# Fitting a nanobody to a polyketide cyclase family protein

How does a small binder hold on to a surface that is part grease and part charge? On this polyketide cyclase/dehydrase/lipid transport protein from Actinomycetes, leucine-rich loops and a helix lay beside a strand with exposed backbone and nearby arginines. Nonpolar side chains favor close packing away from water, while polar groups need partners to replace the water they give up. No binding measurements were involved here, and every structure and outcome was a prediction.

The target: MRRISVTTEINAPVEVVWAQLTDTATFPEWNPFMPSLDGELAVGERLAVRITPPGSKGMTFRPTVTVVERDRTVEWLGRLLVPGLFDGRHRFTLEAVPGGTRLTQEETFTGVLVPVLASTLANTEAGFRLMNEALRARAERVAA

The starting nanobody: EVQLVESGGGLVQAGGSLRLSCVASGISLEDANMAWYRQPPGNERDWVATIFQGVLAYADSVKGRFTVSRDNAKNTLYLQMNSLEPEDTATYYCWDQEYDIWGQGTLVTVSS

Co-folded model of the target and the binder:
Amino acid sequence: MRRISVTTEINAPVEVVWAQLTDTATFPEWNPFMPSLDGELAVGERLAVRITPPGSKGMTFRPTVTVVERDRTVEWLGRLLVPGLFDGRHRFTLEAVPGGTRLTQEETFTGVLVPVLASTLANTEAGFRLMNEALRARAERVAA
Amino acid sequence: EVQLVESGGGLVQAGGSLRLSCVASGISLEDANMAWYRQPPGNERDWVATIFQGVLAYADSVKGRFTVSRDNAKNTLYLQMNSLEPEDTATYYCWDQEYDIWGQGTLVTVSS
């Protein structure tokens, strides 16, 4: 199992951060890591998610939404290859804190091929940072 | 239209070799993340081999006998199958991760 997790402090209320994060139709306008996300953010729905980590051509994944808790959590699970060989669980968590929101974006990779393929994921953490910063800038502008 | 077409299957004696081809149209296979699967008669599709961001991985049952390669000029992914055994009998499919598409399959029958 391998986990990539990036936490960012945002000077905006959780409701504002959530609204920007879940307004996925706008992702092509501002999101440098996840330039598109198609599908409904509802448990059981299948998405088409484009990701573009820095230094990578990018990939499209088709995960299934597993958690949607307003103002708190959205999560999806997708097979990157065969189930059990290489799977990814992607999660966003929002926590209200004094002065704003703590956003955590993380991916947990599981499966028997994770040790063999781990080096292919080197740019994902940088991508999470870029997305978190862009979301922060967007949410703080709206809240101001 | 994006399409994958497998070929090269057939009847072969145990211990023999075959090379399967997966030709793509409508997309480039250069740097593509792809896999070979097989479906034995009456069974589910099983993973055989993968090329993922340049890294090759193989199912334990085929390691040392099967090799994945790619010819970018021909836009083709290959599966070289050596030391074939009757348990390798299956319809073989290639799969492209980006578009989540499969070819039609090519039947390999290994007789004892």

Residues were numbered sequentially along each chain, without an antibody numbering scheme. All mutations were in the nanobody, and each variant was compared with its parent, the best design up to that point.

At the start, the nanobody's framework and CDR2 covered the nonpolar patch, with Phe52 against target Met59, Phe86, Leu117 and Thr120. CDR3 met the polar side, where Gln97 and Glu98 hydrogen-bonded to the target's backbone, and Glu98 and Asp100 paired with target Arg50 and Arg46, respectively. In CDR1, Asp31 formed a salt bridge with target Lys57.

(1) One would expect the Thr50Ile/Ala57Ser/Tyr99Gln variant to bind more tightly than the starting design. In CDR2, Thr50 had rested on target Leu81, whereas Ile50 lay against Leu80, plausibly a better setting for a side chain without a hydroxyl. Ser57 kept alanine's contact with target Leu113, and CDR3 position 99 only grazed Arg62 either way. The binder's Ala35 and Trp95 also gained leucine contacts, though Tyr37 and Trp47 left target Val82. No single mutation could take the credit, and all three were carried forward.

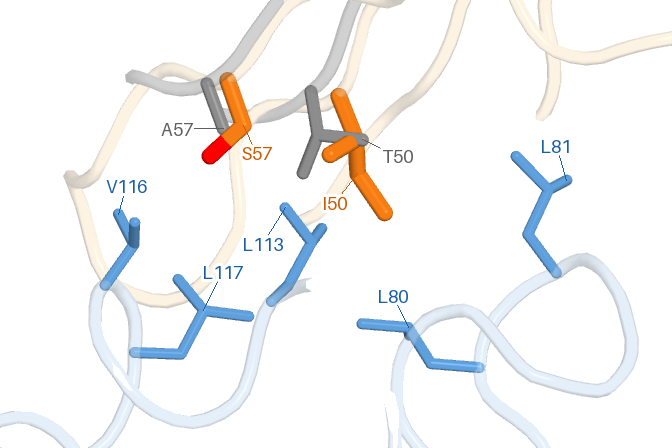
Ala57Ser and Thr50Ile near target Leu80, Leu81 and Leu113, with old side chains in gray, new ones in orange and target residues in blue. The close-ups each come from a single predicted structure, whose polar contacts are dashed; the text goes by what most predictions agree on, which may be fewer bonds.

(2) The Ser57Ala/Gln97Asn/Asp100Glu variant showed poorer predicted binding. The shorter Asn97 gave up the hydrogen bond to target Thr60, instead lying against Leu80 and Leu81 and bonding to the Leu81 backbone. Ala57 lost its hold on target Leu113, while Glu100 preserved the Arg46 salt bridge. The binder's Ile50 and Trp95 both left target Leu80, so disturbed packing may have contributed.

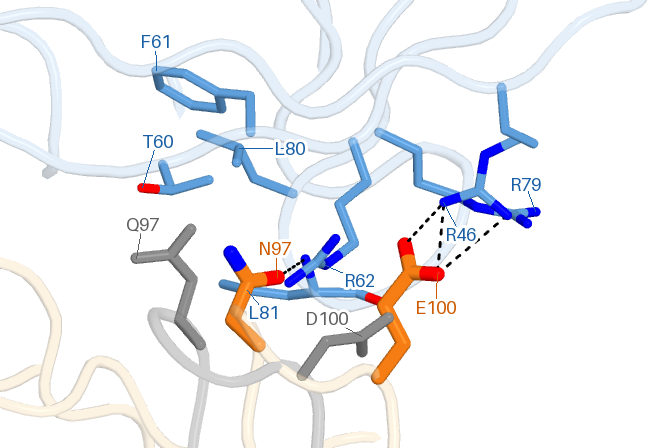
Gln97Asn and Asp100Glu with target Arg46, Thr60, Arg62, Leu80 and Leu81.

(3) Glu98Tyr, in CDR3, greatly weakened predicted binding. Glutamate had paired with target Arg50 and hydrogen-bonded to both the side chain and backbone of Thr60, while its own backbone bonded to Arg62. Tyrosine merely lay against target Thr60, Phe61 and Arg62. A neutral ring was apparently a poor substitute for that polar network.

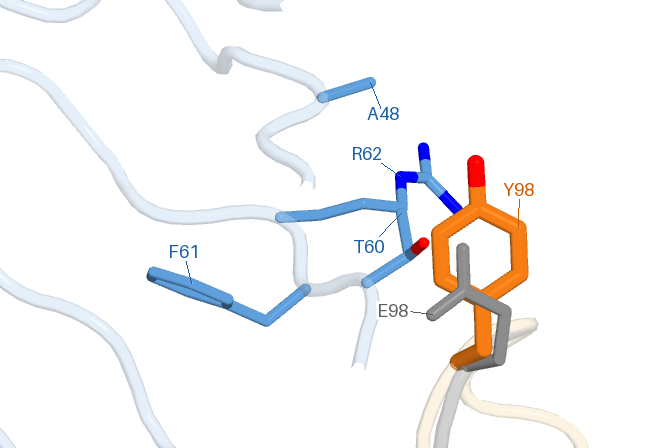
Glu98Tyr beside target Thr60, Phe61 and Arg62, with the old binder laid onto the new pose.

(4) Predicted binding after Asp31Asn: improved, tentatively. The starting salt bridge from this CDR1 position to target Lys57 was already absent in the parent, and neither aspartate nor asparagine held a steady contact. The contacts therefore did not explain the gain. This variant became the parent.

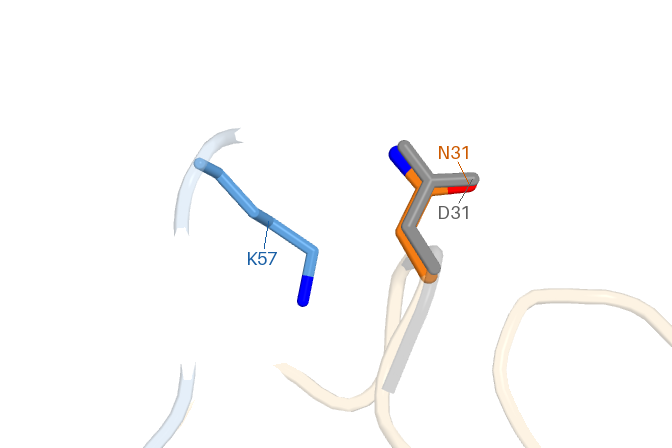
Asp31Asn and target Lys57.

(5) The complex with the Ile50Phe/Phe52Leu/Asp100Asn variant was predicted to be far weaker than the parent's. No reliable binding pose emerged. In the parent, Ile50 had touched target Leu80, Phe52 had nestled among Met59, Phe61, Leu80 and Leu117, and Asp100 had paired with Arg46. Moving the aromatic bulk within CDR2 may have spoiled the fit, but a charge was removed in the same step.

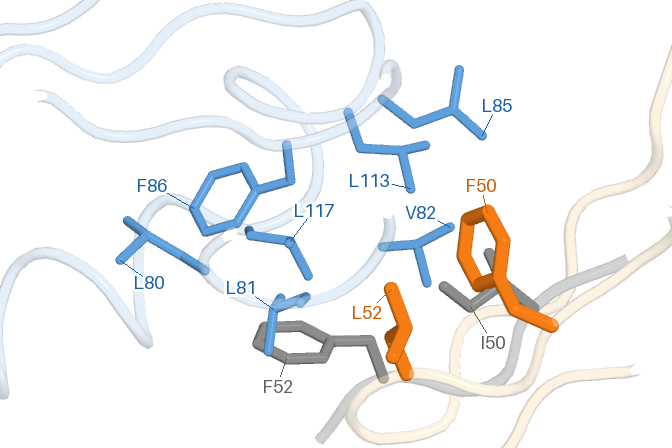
Phe52Leu and Ile50Phe among target Leu80, Leu81, Phe86, Leu113 and Leu117.

(6) One would expect the Asp100Ser variant to bind about as tightly as the parent. Serine still touched target Arg62 but lost the salt bridge to Arg46. That ion pair seemed to be worth little, as is often true when water can readily solvate both charges. The parent kept Asp100.

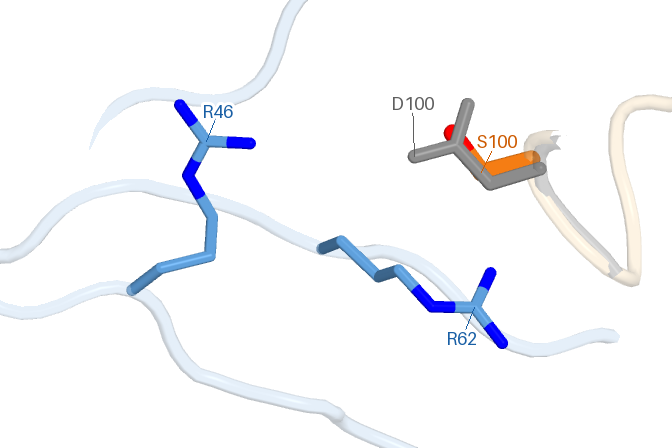
Asp100Ser with target Arg46 and Arg62.

(7) The Gln53Tyr variant showed weaker binding in the prediction. Tyrosine retained this CDR2 position's contacts with target Met59 and Thr120 and added Lys57, to which the binder's Asn31 also gained a backbone hydrogen bond. Its neighbor Val55, however, came off target Thr120. The previous variant had lost that contact without penalty, so the cause remained unclear.

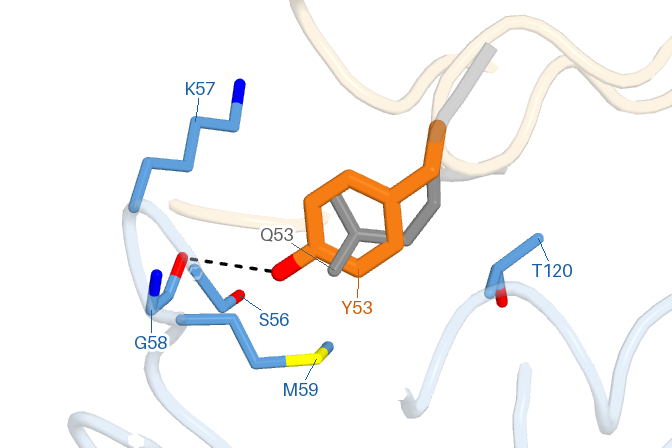
Gln53Tyr with target Lys57, Met59 and Thr120.

(8) Gln53Glu/Ser57Ala/Asp100Glu, spanning CDR2 and CDR3, reduced predicted binding. Glu53 touched target Met59 and Thr120 as glutamine had, but brought a charge that found no salt bridge. Glu100 still paired with target Arg46, and Ala57 slipped off Leu113. As in variant 2, which shared these last two mutations, the binder's Ala35 left target Leu81 and its Ile50 moved from Leu80 to Leu81. The shared pair was thus as plausible a cause as the new charge.

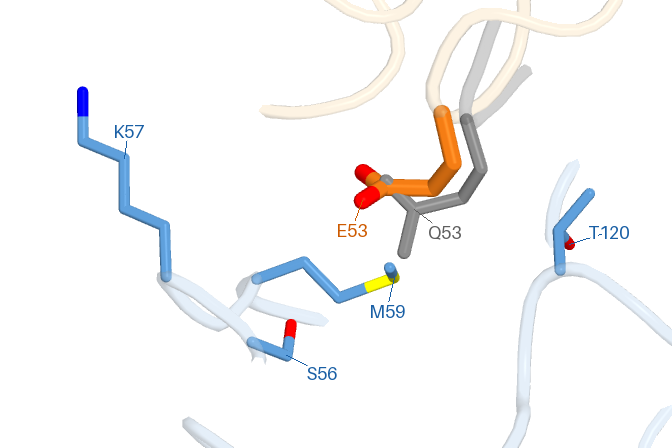
Gln53Glu with target Lys57, Met59 and Thr120.

(9) Expected binding after Ala35Pro: sharply reduced, with no dependable pose. Ala35, at the end of CDR1, had touched target Leu81. Proline is also nonpolar, but it restricts the backbone and lacks an amide hydrogen, so it may have distorted the strand supporting this face of the nanobody.

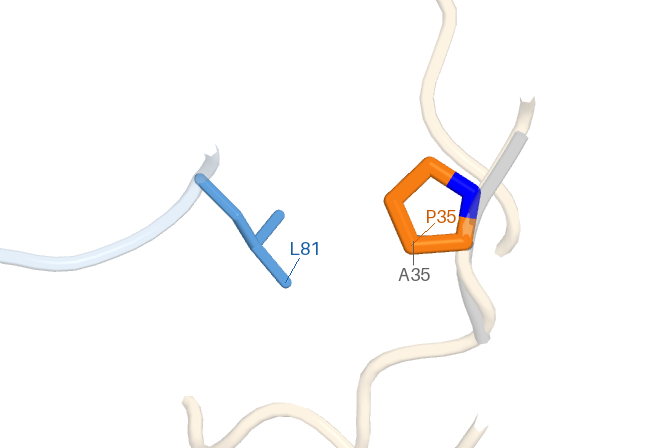
Ala35Pro near target Leu81, with the variant laid onto the earlier design's pose.

(10) The complex with the Phe52Asn variant was predicted to hold together far less well. It could not be modelled with confidence. A small polar amide presumably could not fill the ring's place among target Met59, Phe61, Leu80 and Leu117. This single mutation showed the position's importance, and suggested that the missing ring had also hurt variant 5.

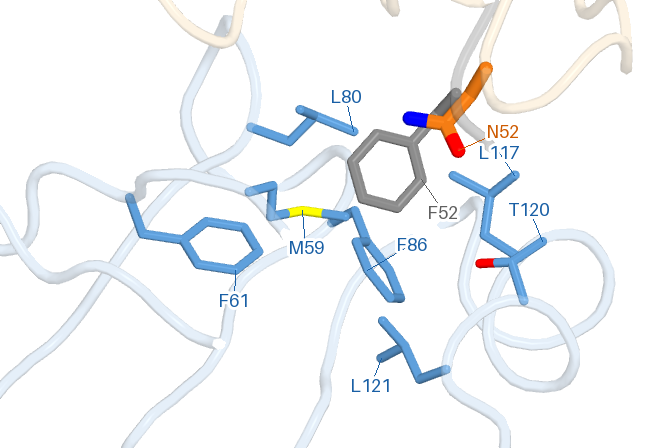
Phe52Asn among target Met59, Phe61, Leu80 and Leu117, with the variant laid onto the earlier design's pose.

(11) One would expect the Trp95Arg variant to bind much more weakly than the parent. Again, no convincing pose was found. Trp95, at the base of CDR3, had covered target Leu80 and Leu81. Arginine removed that broad ring and probably asked the leucines to bury a charge they could not neutralize.

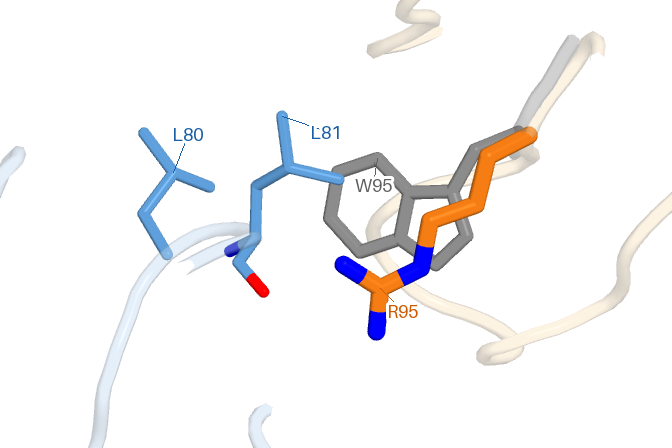
Trp95Arg beside target Leu80 and Leu81, with the variant laid onto the earlier design's pose.

(12) The Glu98Gln variant showed far poorer predicted binding. Glutamine has nearly the same shape as glutamate, yet of this position's contacts only the backbone hydrogen bond to target Arg62 survived. The Arg50 salt bridge and both bonds to Thr60 disappeared, suggesting that the carboxylate held the arrangement together.

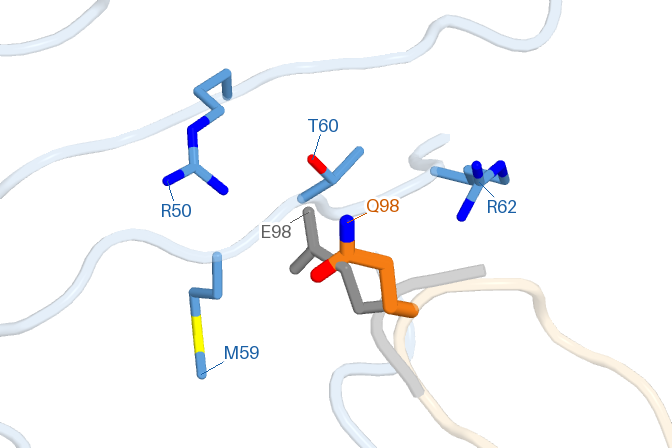
Glu98Gln with target Arg50, Met59, Thr60 and Arg62.

(13) Ala35Met, in CDR1, strengthened predicted binding. Methionine kept the contact with target Leu81, and its longer, flexible side chain may have filled space that alanine left empty, without proline's backbone constraint. Around it, the binder's Arg45 reached target Leu81, and Ile50 and Phe52 took over from Trp47 on Leu113. Ile50 left target Leu80 and Val55 left Thr120. This variant became the parent.

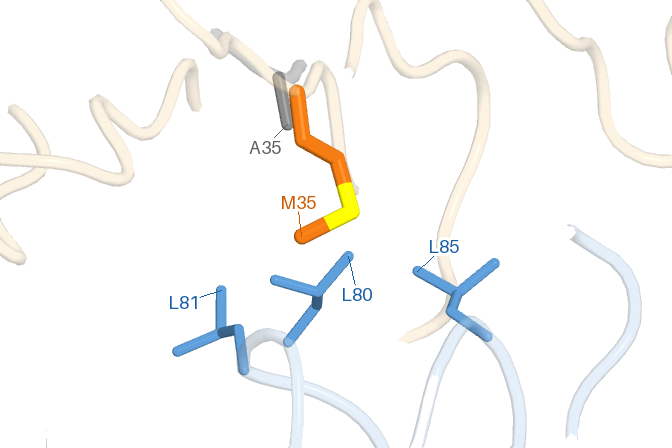
Ala35Met with target Leu80, Leu81 and Leu85.

(14) Predicted binding after Asn31Leu/Ser57His/Glu98Asp: greatly reduced. Leu31 gained packing and a backbone hydrogen bond with target Lys57, and His57 settled against Val116, which serine had only brushed. Asp98 kept the Arg50 salt bridge and the backbone bonds, but lost the bond to the Thr60 side chain and the packing on Met59 and Thr60. Shorter reach was a likely cause, although the other two mutations could not be excluded.

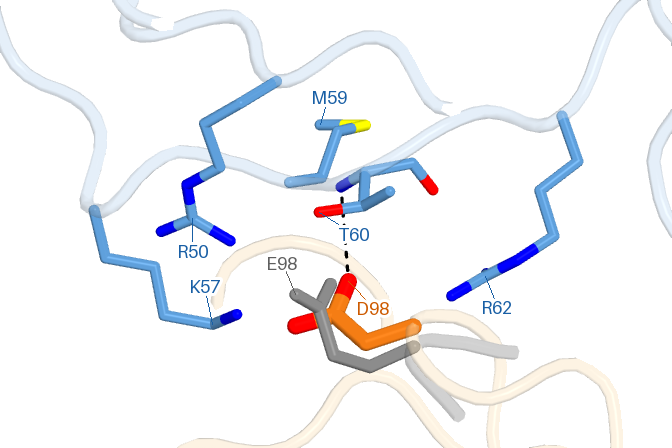
Glu98Asp with target Arg50, Met59, Thr60 and Arg62.

(15) The complex with the Glu98Gln variant, now built on the Met35 parent, was predicted to be much weaker. This time there was no trustworthy pose at all. The gain from Met35 apparently could not offset losing the carboxylate that had engaged target Arg50 and Thr60.

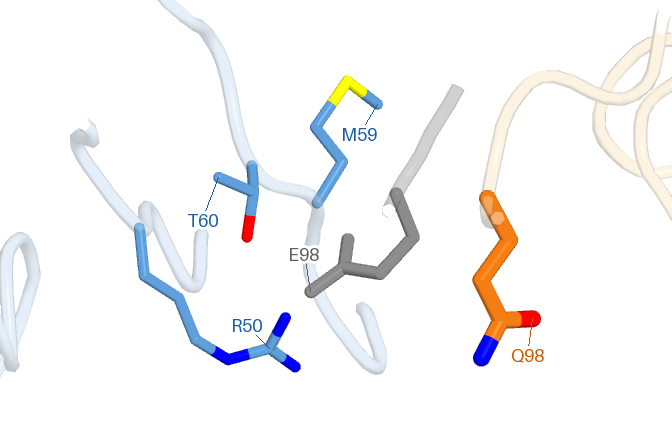
Glu98Gln with target Arg50, Met59 and Thr60.

(16) One would expect the Asn31Asp/Ala32Asp/Ile50Val variant to bind about as tightly as the parent. The two CDR1 aspartates, replacing residues without steady contacts, only skimmed target Lys57 and formed no salt bridge. Val50 kept isoleucine's contact with target Leu113, while the binder's Met35 picked up Leu80 and Trp47 regained Val82. The mutations may have been individually mild or may have cancelled out, and none was kept.

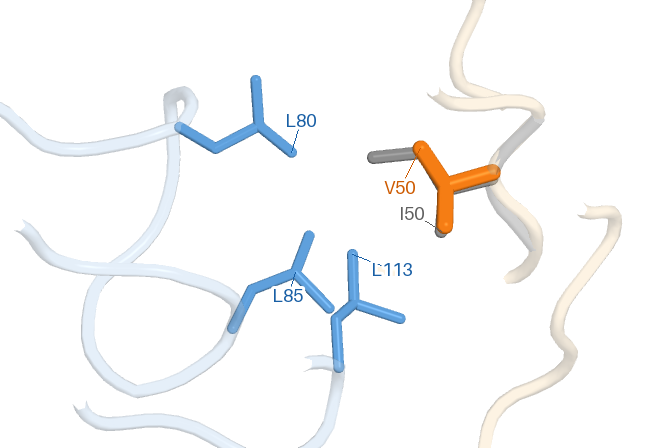
Ile50Val with target Leu80, Leu85 and Leu113.

The best design was variant 13, carrying Asp31Asn/Ala35Met/Thr50Ile/Ala57Ser/Tyr99Gln. It had a confidently modelled interface and was predicted to bind far better than the starting nanobody.

Its sequence: EVQLVESGGGLVQAGGSLRLSCVASGISLENANMMWYRQPPGNERDWVAIIFQGVLSYADSVKGRFTVSRDNAKNTLYLQMNSLEPEDTATYYCWDQEQDIWGQGTLVTVSS

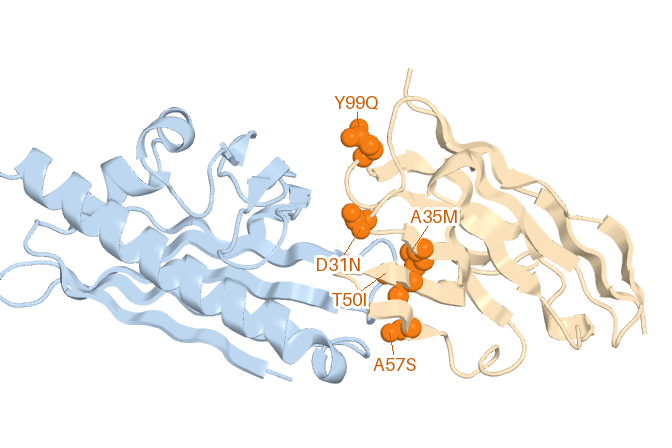
The whole final complex, with the target in pale blue, the binder in pale orange and side chains that differ from the start as orange spheres.

For this target, the predictions favored close nonpolar packing beside one precise polar anchor. The packing came from the binder's Phe52 among target Met59, Leu80, Phe86, Leu113 and Leu117, from Trp95 over Leu80 and Leu81, and from Met35 on Leu81. Positions 52 and 95 appeared to need their aromatic rings, position 35 a flexible nonpolar chain, and position 50 was compatible with branched isoleucine or valine. The anchor was the binder's Glu98, whose charge, and probably its length, suited target Arg50 and Thr60, with Gln97 bonding to the backbone alongside.

The predictions also leaned toward glutamine at binder position 53 and, for unexplained reasons, asparagine at 31, while the charge at 100 was dispensable. They argued against proline at 35, polar or charged replacements for the two rings, and any loss of the carboxylate at 98.